# Changing a nanobody against an addiction module antidote protein

The target, an addiction module antidote protein from Campylobacterales (possibly one domain of it): MKEEFTKFNLEDYLITDELRKEYLNQVLADGDIEEFKRALFYIAKSKGIENVAKKANLNRESFYKMFKENSKPRFESIFKVVNALDIKLVYA

The starting binder, a nanobody (VHH): QVQLQESGGGLVQPGGSLRLSCAASGDVSRIIFMGWYRQSPGKQRELVATIGTSGNTYHVYSVKGRFTISRENAKNAWYLQMNSLKPEDTGVYYCHALLSRGRDSWGQGTQVTVSS

Predicted structure:
Amino acid sequence: MKEEFTKFNLEDYLITDELRKEYLNQVLADGDIEEFKRALFYIAKSKGIENVAKKANLNRESFYKMFKENSKPRFESIFKVVNALDIKLVYA
Amino acid sequence: QVQLQESGGGLVQPGGSLRLSCAASGDVSRIIFMGWYRQSPGKQRELVATIGTSGNTYHVYSVKGRFTISRENAKNAWYLQMNSLKPEDTGVYYCHALLSRGRDSWGQGTQVTVSS
């Protein structure tokens, strides 16, 4: 399924770290892997993709590849990106 | 499905106030965020403010300090309190719900006109 936001931009809702954490926690609770990847990508975009990829020890190509639709990145790579975003995710 | 209905728009003098309301019905438990957007004549729809389920808010710079988004959970209602209105605030105001799984819903819009 294509996820399209043709009438709004998801990044409008992911502007502060508090809102980013709320969204990611809800997506994790829903178990929606593709939406989790989308959310991480938009948050990384808002913080600077080059900076985030560097902090995650990923080159630019590897970073974009892990967020392609239906990609299956290793959990280690996802974990590194989450840490590079400096967002504390906690299971509630 | 989530349905949104705005109310509270109208004509007001510069410096005046209006309170917009957005009532949600349907599968409201799926709402993650609510936002208010506006569309001025000849411009694209733009974000005004957002609010999360925990009450965290964001207001764009042009309205910060004048507009306040809020939520009333018991009524499944969201509000935009607009104070110190200016002619550039004129436009159609839309409420928007971001739902789980990347889905969304728009209200029909309510006209706000700020004119002397």
């Amino acid at each position: 399924m294509k996820e399209e936001f043709t009438k709004f931009n998801l990044e409008d809702y992911l502007i502060t770290d508090e809102l980013r954490k709320e969204y990611l926690n809800q997506v994790l609770a829903d178990g929606d892997i593709e939406e989790f990847k989308r959310a991480l990508f938009y948050i990384a975009k808002s913080k600077g993709i080059e900076n985030v990829a560097k902090k995650a020890n990923l080159n630019r190509e590897s970073f974009y590849k892990m967020f392609k639709e239906n990609s299956k990145p290793r959990f280690e790579s996802i974990f590194k990106v989450v840490n590079a975003l400096d967002i504390k995710l906690v299971y509630a | 499905q989530v349905q949104l209905q705005e109310s509270g728009g109208g004509l007001v003098q510069p410096g005046g106030s209006l309170r917009l309301s957005c009532a949600a019905s349907g599968d409201v438990s799926r709402i993650i965020f609510m936002g208010w957007y506006r569309q001025s004549p000849g411009k694209q729809r733009e974000l005004v403010a957002t609010i999360g389920t925990s009450g965290n808010t964001y207001h764009v710079y042009s309205v910060k300090g004048r507009f306040t988004i809020s939520r009333e959970n018991a009524k499944n209602a969201w509000y935009l309190q607009m104070n110190s209105l200016k002619p550039e605030d004129t436009g159609v105001y839309y409420c928007h719900a971001l739902l789980s799984r990347g889905r969304d819903s728009w209200g029909q819009g309510t006209q706000v006109t700020v004119s002397s």

The site is largely helical, mixing aromatic and aliphatic target residues (F8, L10, Y13, L19, Y23) with acidic ones (D12, E18, E22). At the start, binder F33, T50, H96 and L98 surround target Y13. The binder's CDR2 loop lies along target E22, and its framework residues Y37 and L47 meet target D12.

Numbering is sequential along each chain and follows no antibody scheme. All structures and binding effects here are computed, not measured.

1. Is predicted binding impaired by S54Q? Not at all; it is enhanced, and Q54 is carried forward. In CDR2, both serine and glutamine rest against target E22 and hydrogen-bond to it through the backbone. Elsewhere, binder G35 loses its backbone hydrogen bond to target Y13. These contacts do not explain the gain.

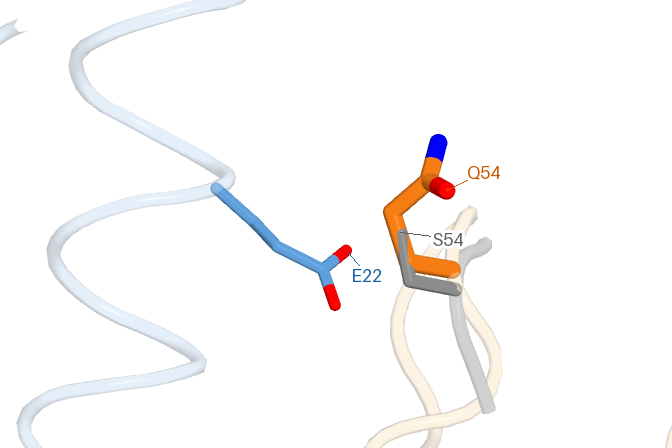
S54Q beside target E22, with the old side chain gray, the new one orange and target residues blue. Here and below, any dashes link polar atoms that lie close in one sampled model; the discussion ignores those that don't recur across predictions.

2. Judge the T50K variant: does predicted binding drop? Yes, it drops steeply, so T50 stays. This CDR2 threonine sits against target Y13, whereas the lysine variant has no reliably modelled bound position. A long, charged side chain probably fits poorly in the space beside that ring.

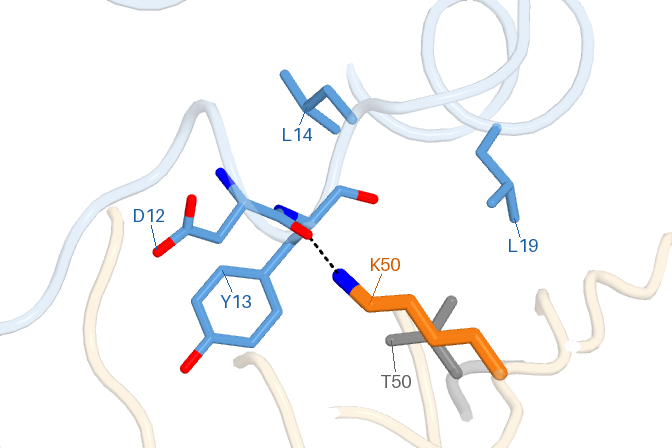
T50K with target D12, Y13, L14 and L19.

3. Does S100R weaken or strengthen the binder's modelled grip? It strengthens it, and R100 joins the best design so far. The CDR3 serine only grazes target D30, while arginine lies against it and forms a salt bridge. Greater reach and a complementary charge are the likely reasons.

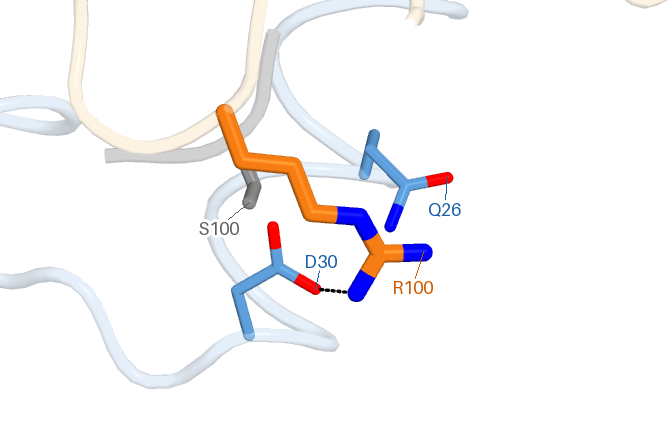
S100R with target Q26 and D30.

4. What is the call on T50M+G52N+N56R: keep, cut or indifferent? Cut; predicted binding worsens greatly. Before these CDR2 changes, binder T50 touches target Y13, G52 skims target L19 and E22, and N56 contacts target E18 and L19 while hydrogen-bonding to E22. The variant yields no dependable bound arrangement. All three residues grow, so crowding is plausible, but no single change can be blamed.

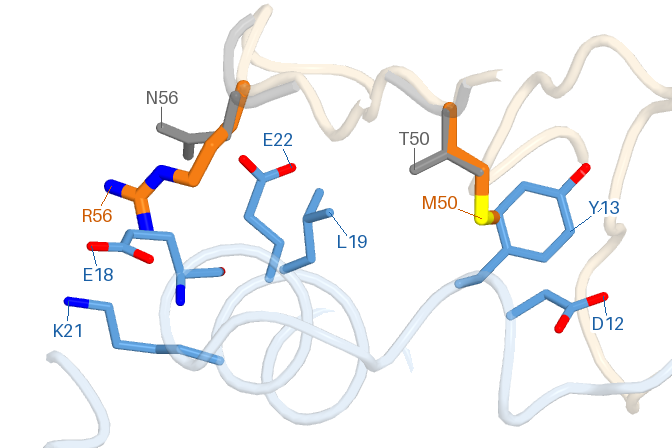
N56R and T50M, with the variant laid onto the earlier design's pose, near target D12, Y13, E18, L19, K21 and E22.

5. How does R100F look for binding? Poor; predicted binding deteriorates, and R100 stays. Phenylalanine spreads across target Q26, V27, D30 and E35 but cannot form arginine's salt bridge. Binder R30 picks up a bridge to target D30, while binder I32, F33 and L98 lose contact with target Q26, E22 and Y23, respectively. This acidic patch seems to prefer a positive charge at position 100 to a broad nonpolar ring.

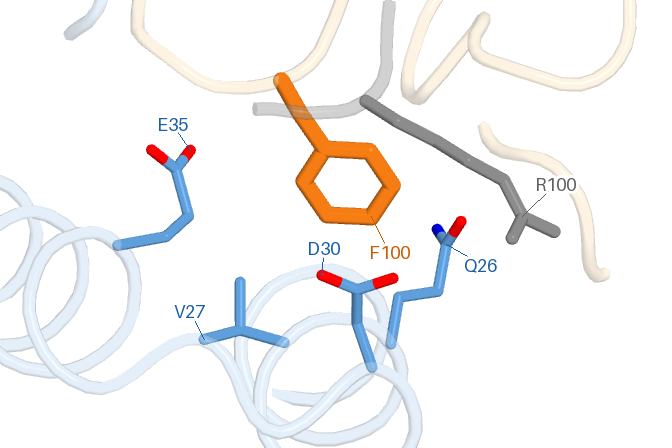
R100F with target Q26, V27, D30 and E35.

6. Is predicted binding impaired by I32R+G102E? No, it is enhanced, and both changes are kept. In CDR1, arginine preserves isoleucine's contacts with target Y23 and Q26, reaches V27, hydrogen-bonds to Q26 and forms salt bridges with D30 and E35. In CDR3, where glycine made only glancing contact, glutamate meets target L10 and Y42 and forms a salt bridge with R38, despite the like charge of nearby E35. Both changes plausibly help by pairing charges, though their shares cannot be separated.

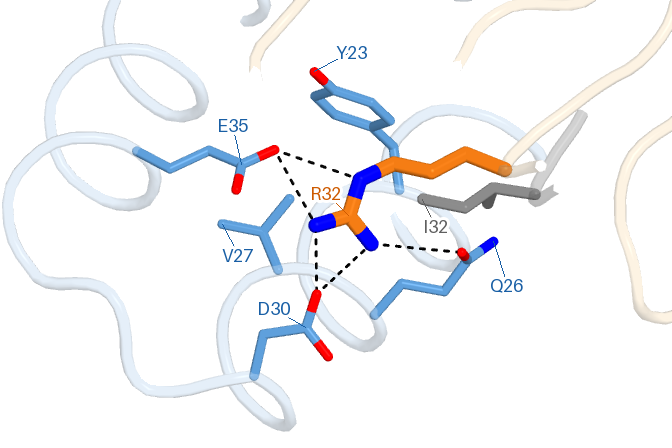
I32R with target Y23, Q26, V27, D30 and E35.

7. Judge the Q54E variant: does predicted binding drop? No, it holds steady, and Q54 remains. Glutamate keeps the packing and backbone hydrogen bond to target E22 while bringing a negative charge close to it. Any repulsion appears tolerable, perhaps because the backbone bond needs no particular side chain.

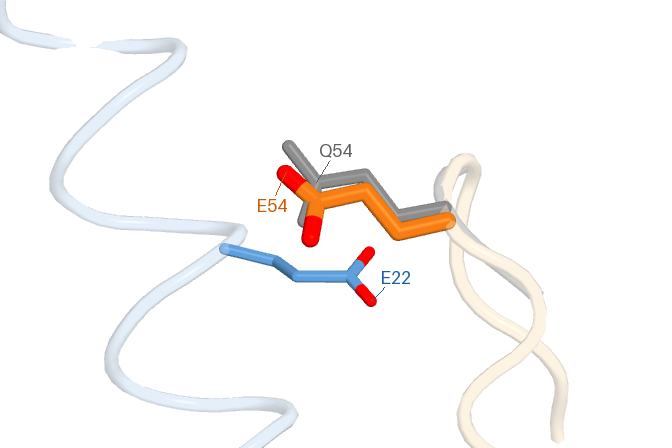
Q54E beside target E22.

8. Would N56Q weaken or strengthen the grip on the target? Neither; the computed grip is essentially unchanged, so N56 stays. The longer amide still touches target E18 and L19 but gives up asparagine's packing and hydrogen bond with E22. Binder Y58 also parts from target T16. The side-chain bond from position 56 therefore seems dispensable here.

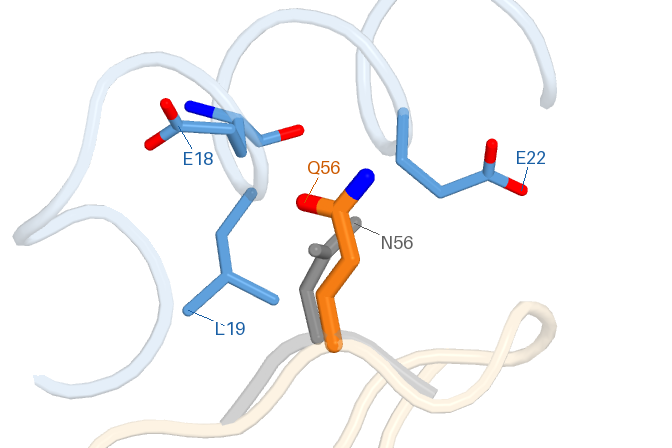
N56Q with target E18, L19 and E22.

9. Make a call on R32N+T53Y+L98F: keep, cut or indifferent? Cut; modelled binding worsens. Short, neutral N32 retains contact with target Y23 but loses arginine's hold on Q26, V27, D30 and E35. Binder Y53 keeps the backbone bond to target E22 without threonine's hydrogen bond to Q26, and binder F98 touches the same residues as leucine. The whole binder also shifts. The lost salt bridges are a plausible cause, but the two new rings may contribute.

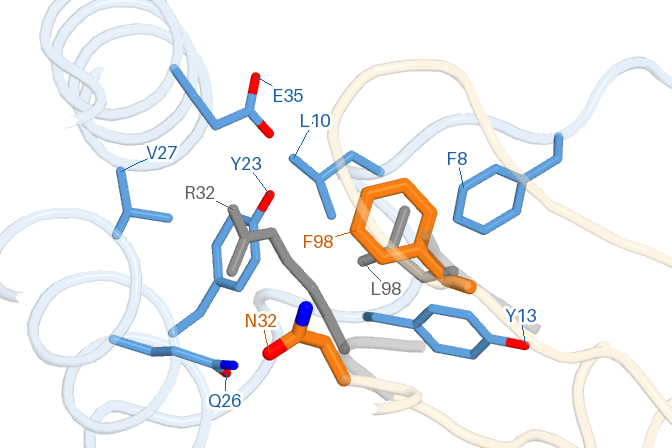
L98F and R32N with target F8, L10, Y13, Y23, Q26, V27 and E35.

10. How does F33H look for binding? Poor; it is predicted to deteriorate, so F33 stays. This CDR1 phenylalanine nestles among target Y13, L19, E22 and Y23. Histidine loses the E22 contact, and losses elsewhere include a hydrogen bond from binder R32 to target Q26. In this setting, the smaller, more polar ring may fill the space less well.

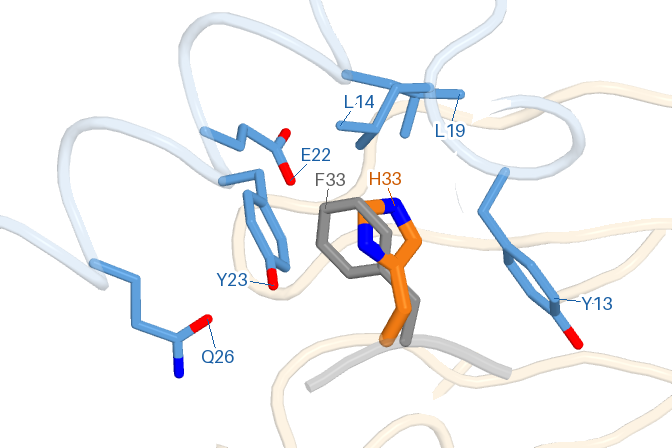
F33H with target Y13, L14, L19, E22, Y23 and Q26.

11. Is predicted binding impaired by F33H+T53I+R103K? No, it is preserved, though none of the changes is adopted. This time H33 keeps all of phenylalanine's partners and adds a hydrogen bond to the backbone of target L19. Binder I53 rests on target Q26 where threonine hydrogen-bonded to it, and position 103 in CDR3 goes from brushing target F8 to no lasting contact. The companion changes apparently offset the cost of histidine, possibly by letting it sit differently.

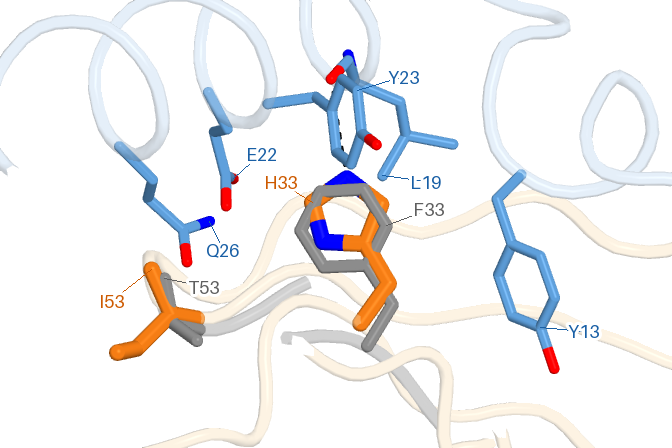
F33H and T53I with target Y13, L19, E22, Y23 and Q26.

12. Judge the M34I+Q54L+N56T variant: does predicted binding drop? No, it climbs, making this the best design so far. Position 34 in CDR1 hardly reaches target Y13 with either residue. Binder L54 maintains the contacts with target E22 and extends to Q26, while T56 keeps asparagine's contacts and adds a backbone hydrogen bond to target E22. Binder T50 and Y58 now also meet target L19. A snugger CDR2 may explain the gain, although no change is tested alone.

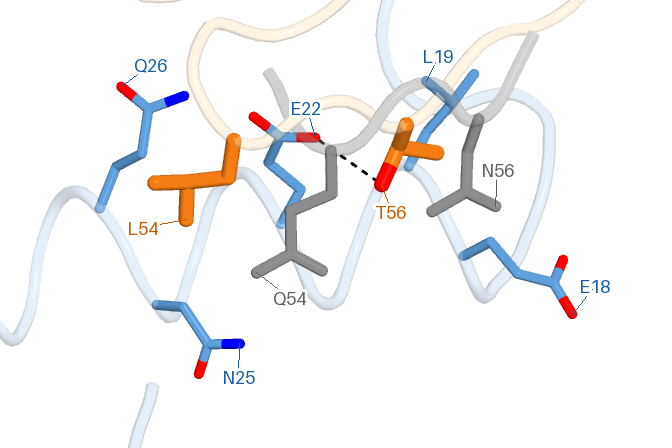
N56T and Q54L with target E18, L19, E22, N25 and Q26.

13. Does F33I+R103H weaken or strengthen the expected grip? It weakens it, and both changes are dropped. Isoleucine reaches only target Y13, leaving L19, E22 and Y23, and binder Y37 and L47 come away from target D12. Position 103 has no stable contact before or after. That points to the loss of the broad, flat ring at 33, without proving it.

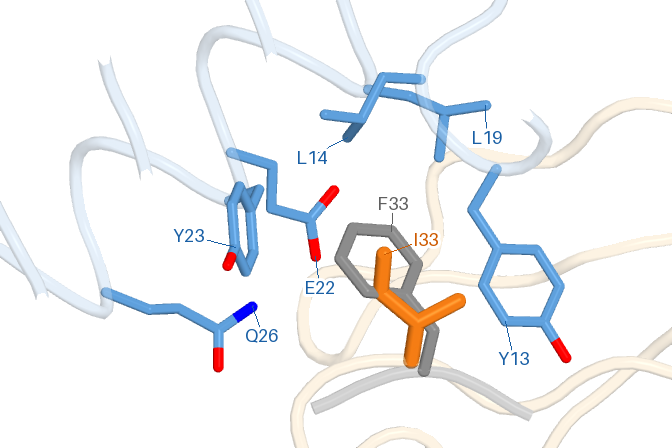
F33I with target Y13, L14, L19, E22, Y23 and Q26.

14. What is the call on T53S: keep, cut or indifferent? Indifferent; predicted binding is flat, and T53 stays. Serine makes the same backbone hydrogen bond to target E22, suggesting that threonine's methyl group adds little at this CDR2 position.

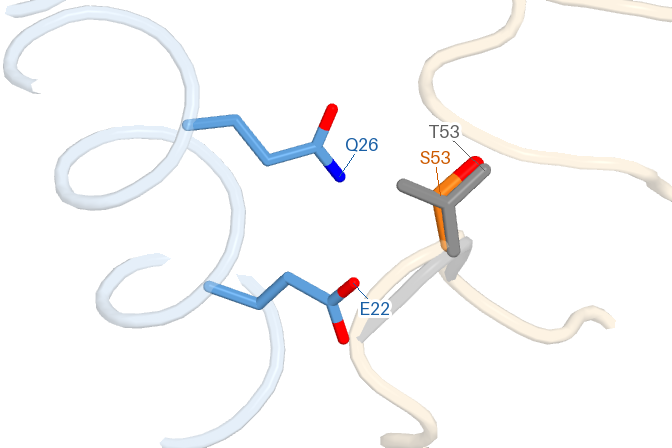
T53S with target E22 and Q26.

15. How does T53A look for binding? Unremarkable, with predicted binding unchanged, so T53 is again retained. Alanine lacks the hydroxyl as well, yet the backbone bond to target E22 survives. Binder Y37 loses its packing against target D12 at no evident cost. The main chain seems to do the work at position 53.

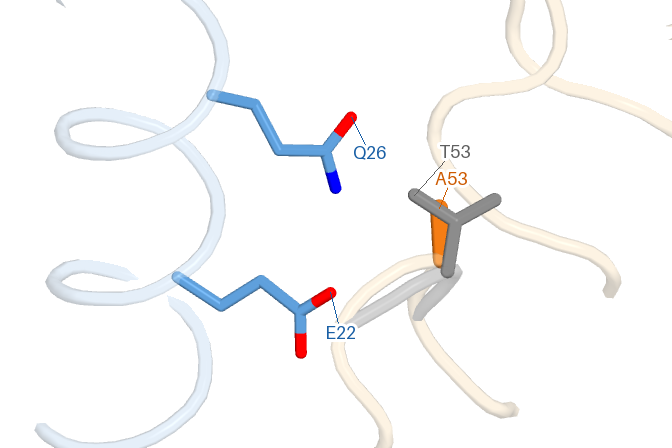
T53A with target E22 and Q26.

16. Is modelled binding impaired by I34V+T53S? No, it is preserved, and the best design so far stands. Valine, like isoleucine, only skims target Y13, and serine keeps the backbone bond to target E22. In CDR3, R100 gains packing against target D30 while R101 loses a salt bridge to target D32. Both trimmed side chains appear peripheral to the interface.

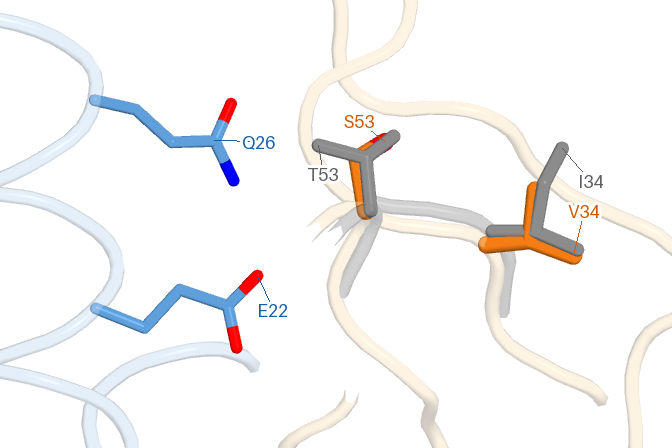
T53S and I34V with target E22 and Q26.

17. Judge the G35R+Y58I+R101K variant: does predicted binding drop? Yes, sharply, and the variant is discarded. In CDR1, arginine presses on target Y13, which glycine scarcely reached. In CDR2, isoleucine keeps target L19 but loses tyrosine's contacts with I15 and T16. In CDR3, lysine retains the backbone bond to target E35 but not the salt bridge to D32. Binder Y37 and L47 also separate from target D12. Bulk at 35 may pry the framework away, though any of the changes could contribute.

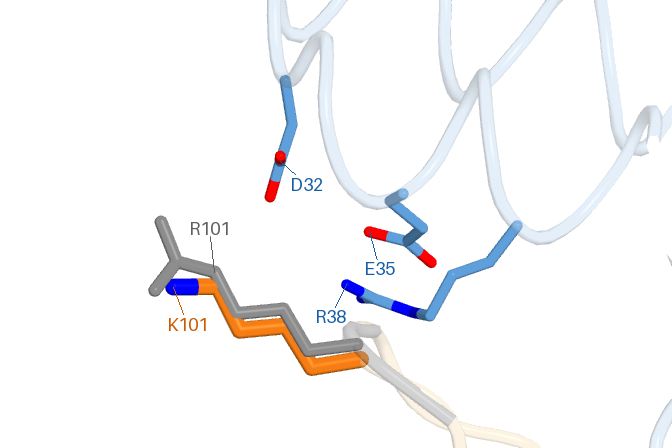
R101K with target D32, E35 and R38.

18. Would L98T+R101K+D104G weaken or strengthen the predicted grip? It weakens it, so none of these CDR3 changes is kept. Binder L98 and D104 both lie against target F8; threonine holds only target L10 and Y13, and glycine hardly reaches F8. Here K101 keeps the salt bridge to target D32 but loses the backbone bond to E35. Binder Y37 moves from target D12 to Y13, and binder L47 also leaves D12. Uncovering target F8 is one plausible cause among several.

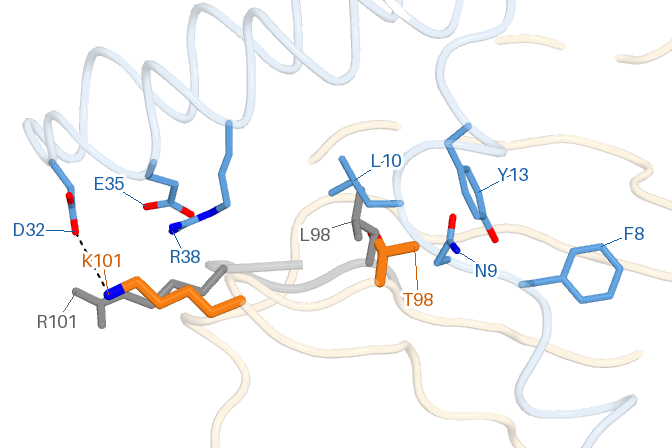
L98T and R101K with target F8, N9, L10, Y13, D32, E35 and R38.

The best design overall is variant 12, which carries I32R+M34I+S54L+N56T+S100R+G102E. It is predicted to bind far better than the start, and its interface is modelled with confidence.

Its sequence: QVQLQESGGGLVQPGGSLRLSCAASGDVSRIRFIGWYRQSPGKQRELVATIGTLGTTYHVYSVKGRFTISRENAKNAWYLQMNSLKPEDTGVYYCHALLRRERDSWGQGTQVTVSS

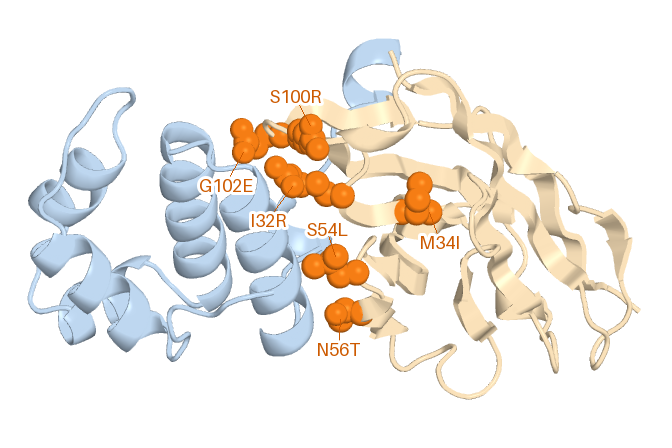
The whole final complex, with the target pale blue, the binder pale orange and side chains that differ from the start as orange spheres.

The predictions favor a binder with a close-fitting, largely nonpolar center. Binder F33 spans target Y13, L19, E22 and Y23, while binder H96 and L98 cover target F8 and Y13. Small residues appear to suit binder positions 35 and 50. Around this center, the predictions favor complementary charges: arginines at binder 32, 100 and 101 facing the acidic patch of target D30, D32 and E35, and glutamate at binder 102 facing target R38.

In CDR2, the favored design holds target E22 through backbone hydrogen bonds from positions 53, 54 and 56. Position 53 accepts threonine, serine or alanine, and the best combination has leucine at 54 and threonine at 56. Framework Y37 and L47 seem best kept against target D12, since several variants with weaker predicted binding lose that contact.

The predictions argue against long side chains at binder 50, phenylalanine at 100, and histidine at 33 without compensating changes. With less certainty, because the changes come in groups, they also discourage bulk at 35, losing the ring at 33 or 58, shortening R32, and shrinking the residues that cover target F8.